Fitting a Minibinder to a Bacterial Aspartyl Protease

A phenylalanine on a loop of the target, a bacterial aspartyl protease, offered an aromatic surface beside a run of charged residues. A minibinder of 63 residues was modelled against this loop and the neighboring strands and helices. All structures and outcomes described here were computed, and none was measured in an experiment.

Target sequence: MGLPKVEAEVANPFDRERRKTLRFLVDSGAVCTAIPARELQRLGIEPTGQRTFFLANGQPVKRKLGEARITFEGHSATCVVLFGKAGDSTLLGVTTLENLGLIFDPLRQKILPPPMLLAEARRLFAERP

Starting binder sequence: GKLEIEYDHIQMETKAEARNFARRHIRHAKKKNRKARVRTLIRKIGRRYHVWIKTTRPKRRSQ

A model of the two together, with the target as the first chain:
């Protein structure tokens, strides 16, 4: 299996001391990040919804969703993640990169700079150095 | 002491989800430190509702 692996920290968005670094397979074909339910549960992350997704063959599947804070190469954001079933891989999906404000270009193998979302939030809250 | 400042950001599909996430941030921050102040901002940008959170609280003395 030749999929690249990266490490990213996963934390409870409401209790950031509950955190763990996980190894993710980077899968450009995966829309959503998937994390084993056991790992999310150990961090105190509970499901908050579910969604129907369609496989490439058109078959519907339902998956539980929750929110996890993801830190990857110094960039952090809270992202919606799928609760993975037992035996499922830990996958880093395209939507997590979007949530972090990063663009992953697999053809050029580059991570583009984030749009300045955190700086925009500081400006919107009128915070100055 | 000094103040701790934390920021968070999430993108959600619906306004209801965004409001729920903001309320949960407020509830958890106050439970953790009753002097916490939480400011939230929700904006629709494109197809997504962005939620920005700023939490300010006094530093707790170590045990």
């Amino acid at each position: 299996m030749g999929l690249p692996k990266v490490e990213a920290e996963v934390a409870n968005p409401f209790d950031r001391e509950r955190r763990k670094t996980l190894r993710f397979l980077v899968d450009s074909g995966a829309v959503c990040t998937a994390i084993p339910a056991r790992e999310l549960q150990r961090l105190g992350i509970e499901p908050t919804g579910q969604r129907t997704f369609f496989l490439a063959n058109g078959q519907p599947v339902k998956r539980k969703l929750g929110e996890a804070r993801i830190t990857f190469e110094g960039h952090s954001a809270t992202c919606v993640v799928l609760f993975g079933k037992a035996g499922d891989s830990t996958l880093l999906g395209v939507t997590t990169l979007e949530n972090l404000g990063l663009i992953f270009d697999p053809l050029r193998q580059k991570i583009l700079p984030p749009p300045m979302l955190l700086a925009e939030a500081r400006r919107l809250f009128a915070e100055r150095p | 002491g000094k103040l701790e400042i934390e920021y968070d950001h999430i993108q959600m599909e619906t306004k209801a989800e965004a409001r729920n996430f903001a309320r949960r941030h407020i509830r958890h921050a106050k439970k953790k430190n009753r002097k916490a102040r939480v400011r939230t901002l929700i904006r629709k940008i494109g197809r997504r509702y962005h939620v920005w959170i700023k939490t300010t609280r006094p530093k707790r003395r170590s045990q």

In the starting model, the binder's first strand ran along the target, with His9 making backbone hydrogen bonds to target Thr78. Its helix lay against target Phe14, and its second and third strands met target Phe125. Each design was made from, and compared with, the best so far, called the baseline. Substituted residues always belong to the binder.

The first design changed Glu13 to Tyr, His25 to Arg and Arg39 to Ile. Glu13 had touched target Arg51, His25 had rested on target Phe14, and Arg39 had contacted Phe125 and hydrogen-bonded to its backbone. Predicted affinity decreased sharply. The model could not place the binder reliably, and with three contacts altered together, no single substitution could be blamed.

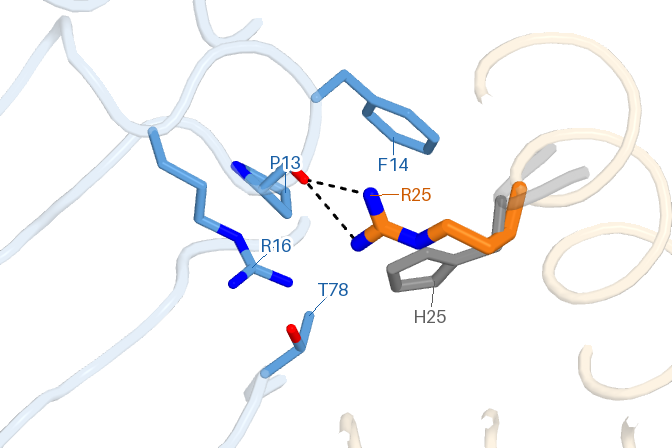
His25 to Arg near Pro13, Phe14, Arg16 and Thr78, with the old side chain gray, the new one orange and target residues blue. Throughout, dashed lines are the polar contacts of just the one model drawn; only those that persist from model to model count as bonds in the text.

The next design combined Glu6 to Leu, Asp8 to Asn and Arg43 to Gln. Glu6 and Asp8 had formed salt bridges with target Arg16 and Arg69, respectively, Asp8 had also hydrogen-bonded to Thr78, and Arg43 had grazed target Leu124. The combination was predicted to be strongly deleterious, and no dependable complex emerged. Removing two negative charges opposite target arginines was a plausible cause.

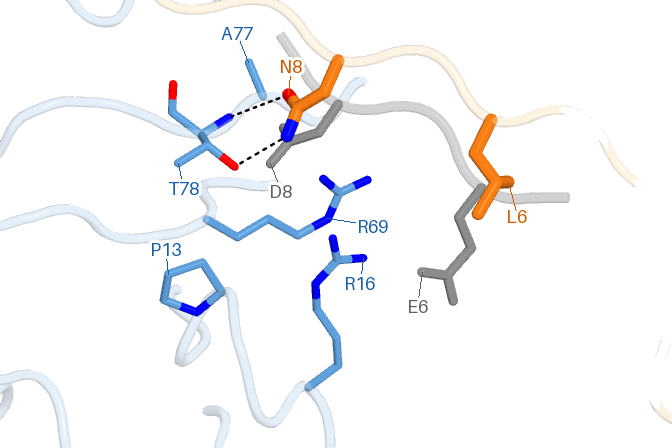
Asp8 to Asn and Glu6 to Leu, with target Arg16, Arg69 and Thr78.

Gln11 to Pro was paired with Trp52 to Tyr. The glutamine had hydrogen-bonded to the backbone of target Glu98, and the tryptophan had lain against target Phe125. This design was less likely to bind, by the model. Pro11 met target Asn99, Tyr52 touched target Ala121, Leu124 and Phe125, and binder Arg60 gained a salt bridge to target Glu17. These contacts may not have repaid the lost hydrogen bond or the strain of a proline in a strand.

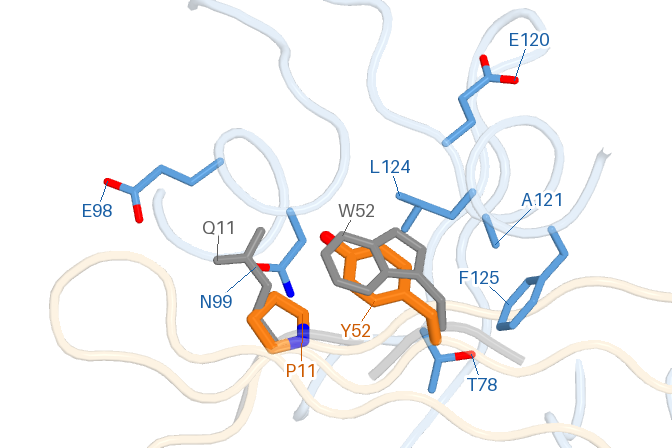
Trp52 to Tyr and Gln11 to Pro, with target Glu98, Asn99, Leu124 and Phe125.

Leu3 to Tyr and Phe21 to Tyr followed. Leu3 had made no lasting contact, whereas Phe21, on the helix, had nestled among target Phe14, Glu67 and Thr78. The result was a predicted gain, and this design became the baseline. Tyr21 kept the same partners and Tyr3 stayed off the target. Binder Met12 now reached Glu67, while Arg39 left Phe125. A tyrosine could suit this partly polar patch, but neither substitution could be credited alone.

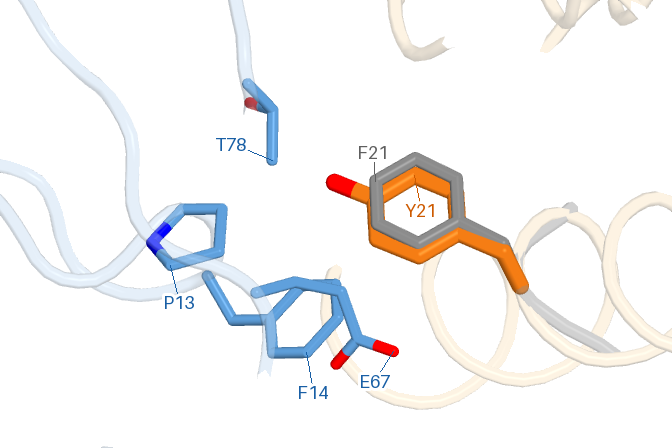
Phe21 to Tyr among target Pro13, Phe14, Glu67 and Thr78.

Another design changed Lys32 to Leu, Arg43 to Lys and His50 to Met. Only Lys32 had held a steady contact, a salt bridge to target Asp15. A large predicted loss followed. Leu32 merely brushed Phe14 and Asp15, and binder Arg24 slipped off Phe14, although Tyr7 gained contacts with target Leu118 and Arg122 and Asp8 paired with Arg16. The missing charge at position 32 seemed the likeliest cause.

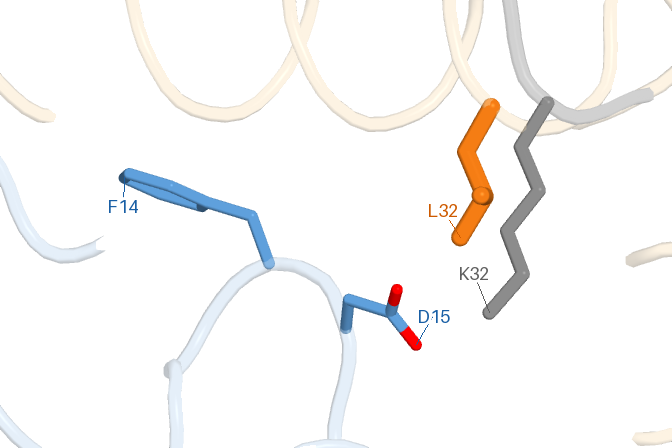
Lys32 to Leu beside target Phe14 and Asp15.

Asp8 to Glu was tested with Arg24 to Asn. Asp8 had engaged target Arg69 and Thr78, while Arg24 had touched target Phe14 and Thr48 and formed a salt bridge with Glu67. The model judged this design far less likely to bind and gave it no reliable position. Asparagine lacks the reach and charge of arginine, and the longer acid at position 8 may also have fitted poorly.

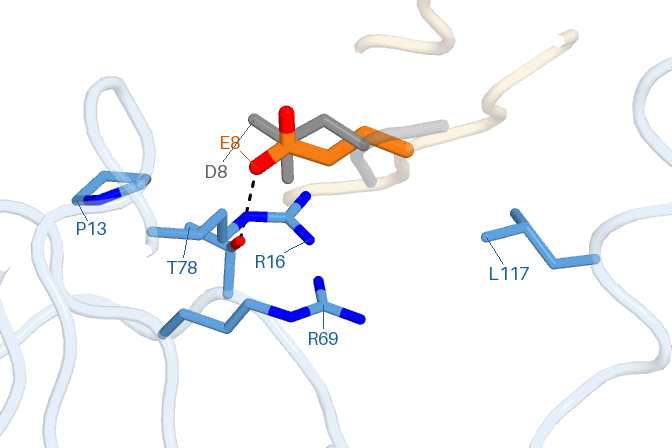
Asp8 to Glu near target Arg16, Arg69 and Thr78.

Glu13 to Asp, Ile45 to Val and Ile53 to Ala each shortened a side chain. The original residues had only skimmed target Arg51, Glu120 and Phe125, respectively. Together the substitutions were predicted to be neutral, and the baseline stood. Asp13 formed a salt bridge with Arg51, Val45 had no lasting partner, and Ala53 still grazed Phe125. These peripheral contacts apparently contributed little, or their changes cancelled.

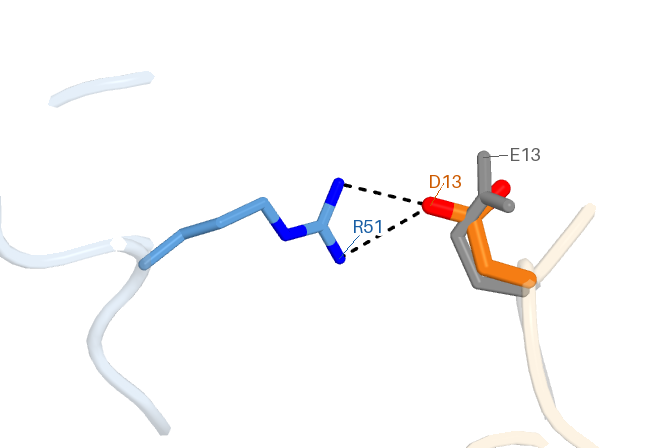
Glu13 to Asp beside target Arg51.

Ile10 to Arg came with His28 to Tyr. Ile10 had sat against target Glu67 and Thr78, and His28 against target Phe14. Predicted affinity fell steeply, and the binder's placement became uncertain. Although arginine could in principle pair with Glu67, it may have been too long and polar for the space that isoleucine filled.

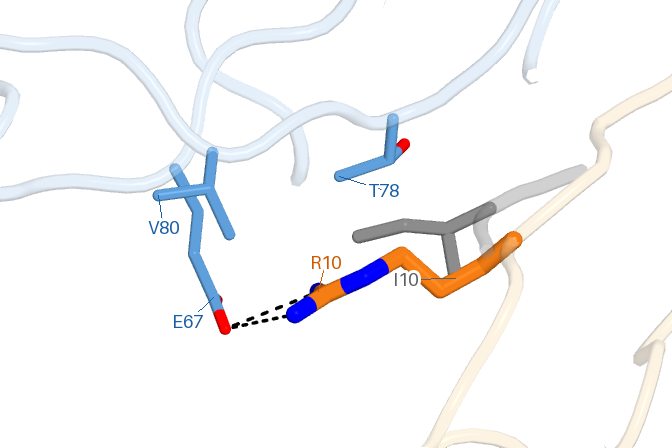
Ile10 to Arg near target Glu67, Thr78 and Val80.

The following design carried Glu13 to Ile and Ile45 to Asn, at positions lightly touching target Arg51 and Glu120. It was predicted to be strongly deleterious. Ile13 still grazed Arg51 and Asn45 made no steady contact, while binder Tyr7 reached target Ala121 and Arg122 and Asp8 paired with Arg16. These contacts did not explain the loss. A hydrophobic loop residue or an asparagine in a strand might have unsettled the binder's own fold.

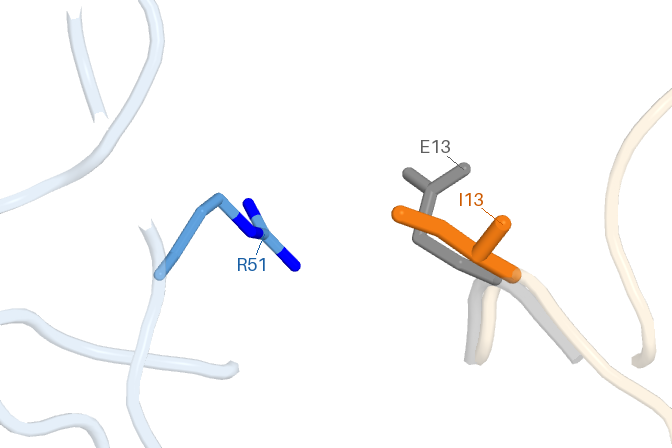
Glu13 to Ile beside target Arg51.

Tyr7 to Glu was combined with Leu41 to Ile. Tyr7 had made a backbone hydrogen bond with target Arg16, and Leu41 had rested against target Leu124 and Phe125. Predicted affinity increased, and both substitutions entered the baseline. Glu7 and Ile41 preserved those same contacts, leaving the gain without a clear structural cause. An added negative charge near the target's arginines may have helped, as may isoleucine's preference for strands.

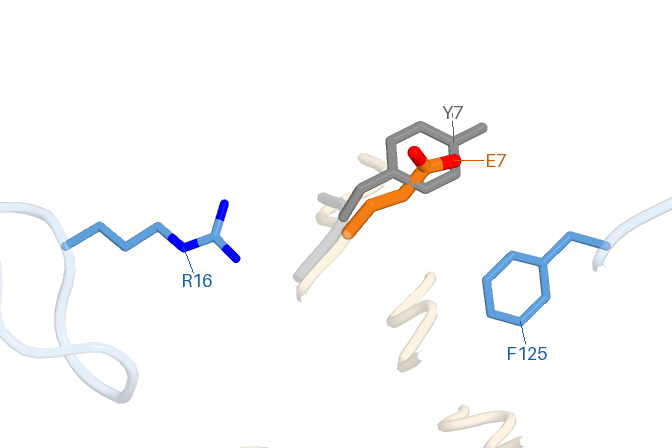
Tyr7 to Glu, with target Arg16 and Phe125.

Next came Glu6 to Leu, His25 to Ser and Arg43 to Lys. Glu6 had lain along target Arg16 in a salt bridge, His25 had touched target Phe14, and Arg43 had brushed Leu124. The set was predicted to be beneficial and became the baseline. Leu6 stayed against Arg16, perhaps along its nonpolar stem, Ser25 only skimmed Phe14, and Lys43 had no steady partner. The source of the gain was unclear, but the Glu6 salt bridge appeared dispensable. That shifted suspicion for the earlier losses involving Leu6 and Lys43 toward their companions, particularly Asn8 and Leu32.

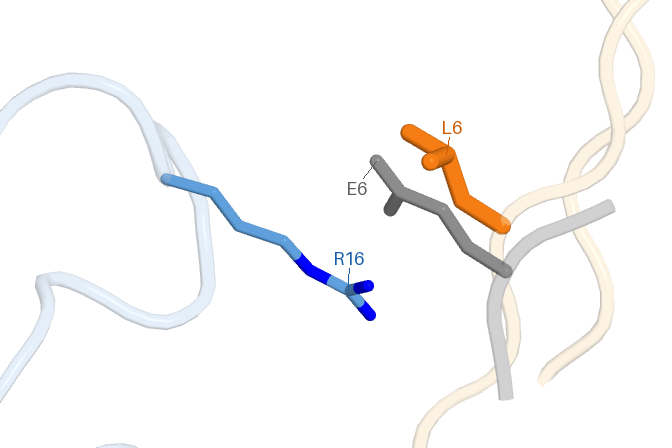
Glu6 to Leu beside target Arg16.

Leu6 to Tyr, Tyr21 to Glu and Lys32 to Ile were then made together. Leu6 had contacted target Arg16, Tyr21 had met Phe14, Glu67 and Thr78, and Lys32 had paired with Asp15. The predicted loss was large, with no trustworthy arrangement of the two chains. Glu21 would replace a ring with a negative charge near target Glu67, and Ile32 could form no salt bridge, so either might have been responsible.

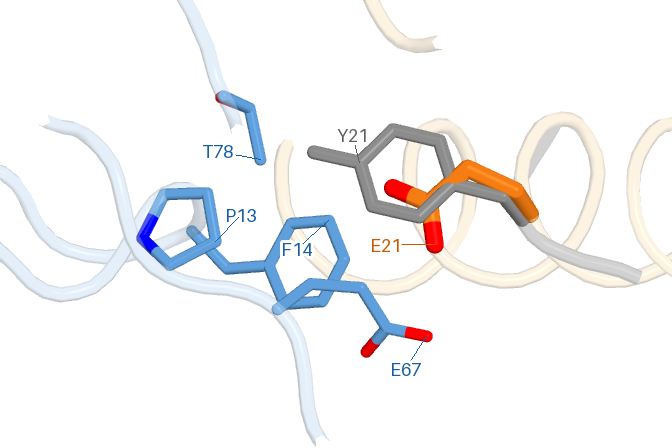
Tyr21 to Glu, overlaid on the earlier design's pose, with target Phe14, Glu67 and Thr78.

A further design changed Glu7 to Asp and Arg39 to Tyr. Glu7 had made backbone hydrogen bonds with target Arg16 and Arg69, while Arg39 had touched target Pro129 and hydrogen-bonded to its backbone. Predicted affinity was essentially unchanged, so neither was kept. Asp7 retained the bonds, but Tyr39 made no steady contact. Binder Ser25 settled against Phe14, and Trp52 left Leu124 and Phe125. Either acid seemed acceptable at position 7, and the Pro129 contact seemed optional.

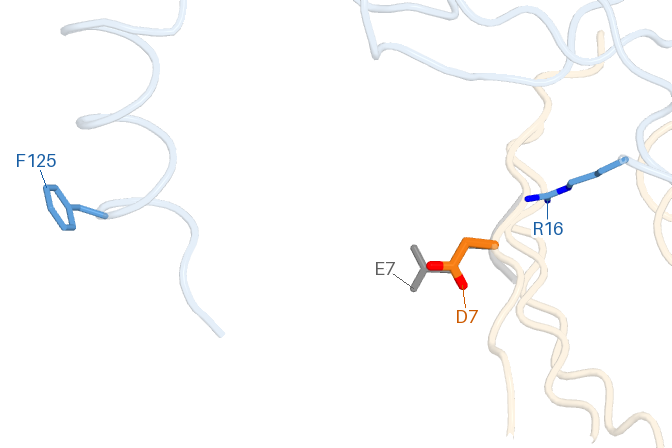
Glu7 to Asp, with target Arg16 and Phe125.

Arg24 to Met was paired with Ile45 to Val. Arg24 had lain against target Phe14 and formed a salt bridge with Glu67, whereas Ile45 had no lasting contact. By the model, binding became much less likely. Met24 touched target Thr48 in place of both partners, Val45 stayed clear, and binder Met12 reached target Val80. Because Val45 had appeared in a neutral design, the loss probably came from removing the arginine, which could serve both an aromatic ring and an acid.

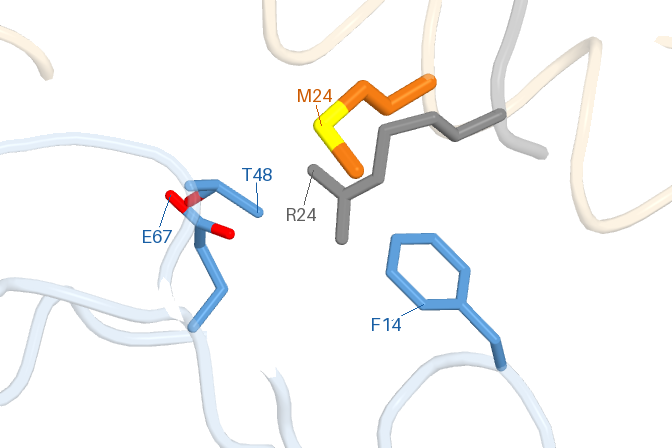
Arg24 to Met among target Phe14, Thr48 and Glu67.

Tyr21 to Phe restored the starting residue against target Phe14, Glu67 and Thr78, and was accompanied by Ile45 to Leu, away from the interface. The pair was predicted to be neutral and was not retained. Phe21 kept the same neighbors and Leu45 found none. Binder Asp8 gained a hydrogen bond to the backbone of target Thr78, and Gln11 gained one to Asn99. The ring at position 21 therefore seemed to matter more than its hydroxyl.

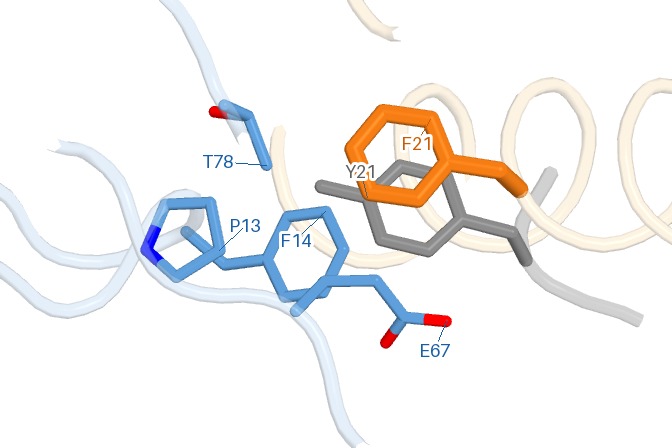
Tyr21 to Phe among target Pro13, Phe14, Glu67 and Thr78.

Glu7 to Arg and Ser25 to Asp were tested together. Glu7 had made backbone hydrogen bonds with target Arg16 and Arg69, and Ser25 had grazed Phe14. Predicted affinity dropped markedly, and the model found no convincing complex. Arg7 may have been repelled by the target's arginines, or Asp25 may have been unfavorable beside the aromatic ring.

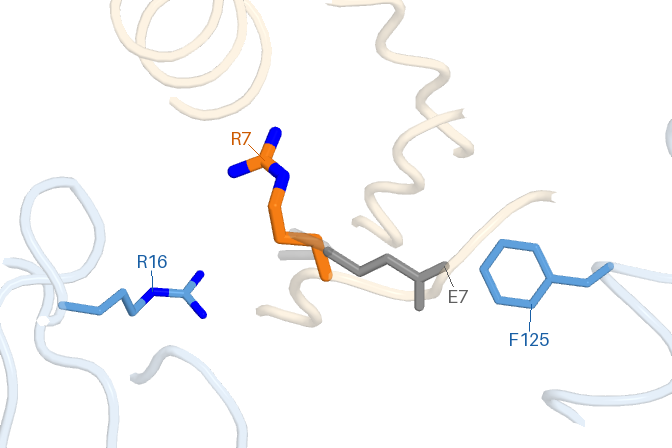
Glu7 to Arg, with target Arg16 and Phe125.

His28 to Tyr was then combined with Ile41 to Glu. His28 had rested on target Phe14, and Ile41 had lightly touched target Arg128. There was no appreciable predicted gain or loss, and the baseline remained. Tyr28 kept the Phe14 contact and Glu41 formed a salt bridge with Arg128, while binder Trp52 lost Leu124. The tolerance of Tyr28 suggested that Ile10 to Arg had caused the earlier loss when those two were paired.

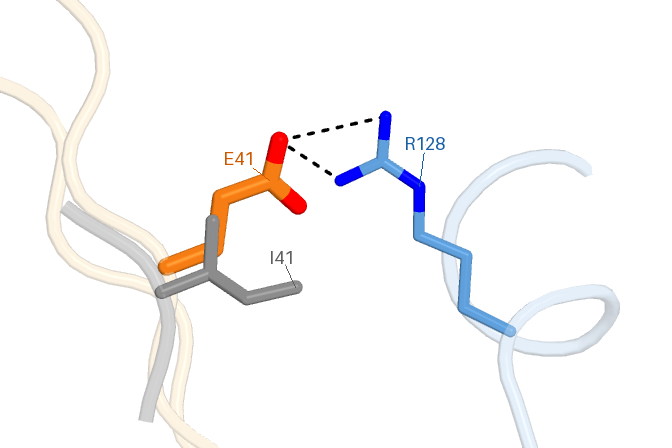
Ile41 to Glu beside target Arg128.

The best design overall carried Leu3 to Tyr, Glu6 to Leu, Tyr7 to Glu, Phe21 to Tyr, His25 to Ser, Leu41 to Ile and Arg43 to Lys. Its interface was modelled with confidence, and it was predicted to be far more likely to bind than the starting design.

Final binder sequence: GKYEILEDHIQMETKAEARNYARRSIRHAKKKNRKARVRTIIKKIGRRYHVWIKTTRPKRRSQ

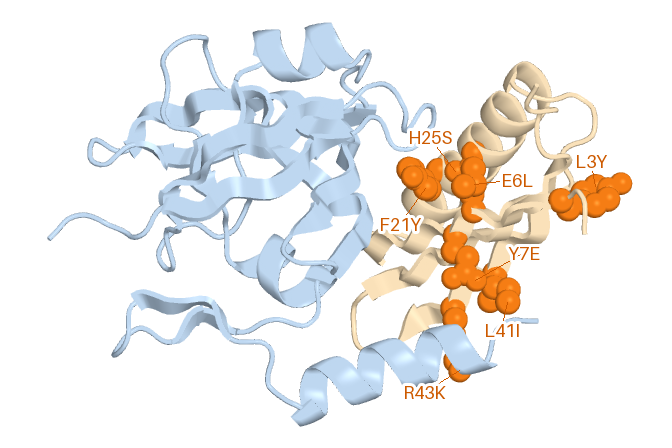
The final complex, with the target pale blue, the binder pale orange and side chains that differ from the start as orange spheres.

The predictions favored a binder that anchored its first strand and helix around target Phe14, Glu67 and Thr78. On the strand, they favored a residue such as leucine at position 6 against target Arg16, an acid at 7, aspartate at 8 for Arg69 and Thr78, backbone pairing at 9 and hydrophobic isoleucine at 10. On the helix, they favored phenylalanine or tyrosine at 21, arginine at 24 for Phe14 and Glu67, histidine or tyrosine at 28, and lysine at 32 for Asp15. Binder Trp52 covered target Leu124 and Phe125, while positions 39 and 41 were more permissive.

Although substitutions were never tested singly, the predictions argued against positive charge at 7 or 10, proline at 11, acids at 21 or 25, and replacing Asp8, Arg24 or Lys32. Designs that added a peripheral salt bridge brought no predicted gain, so preserving the central contacts appeared to matter more.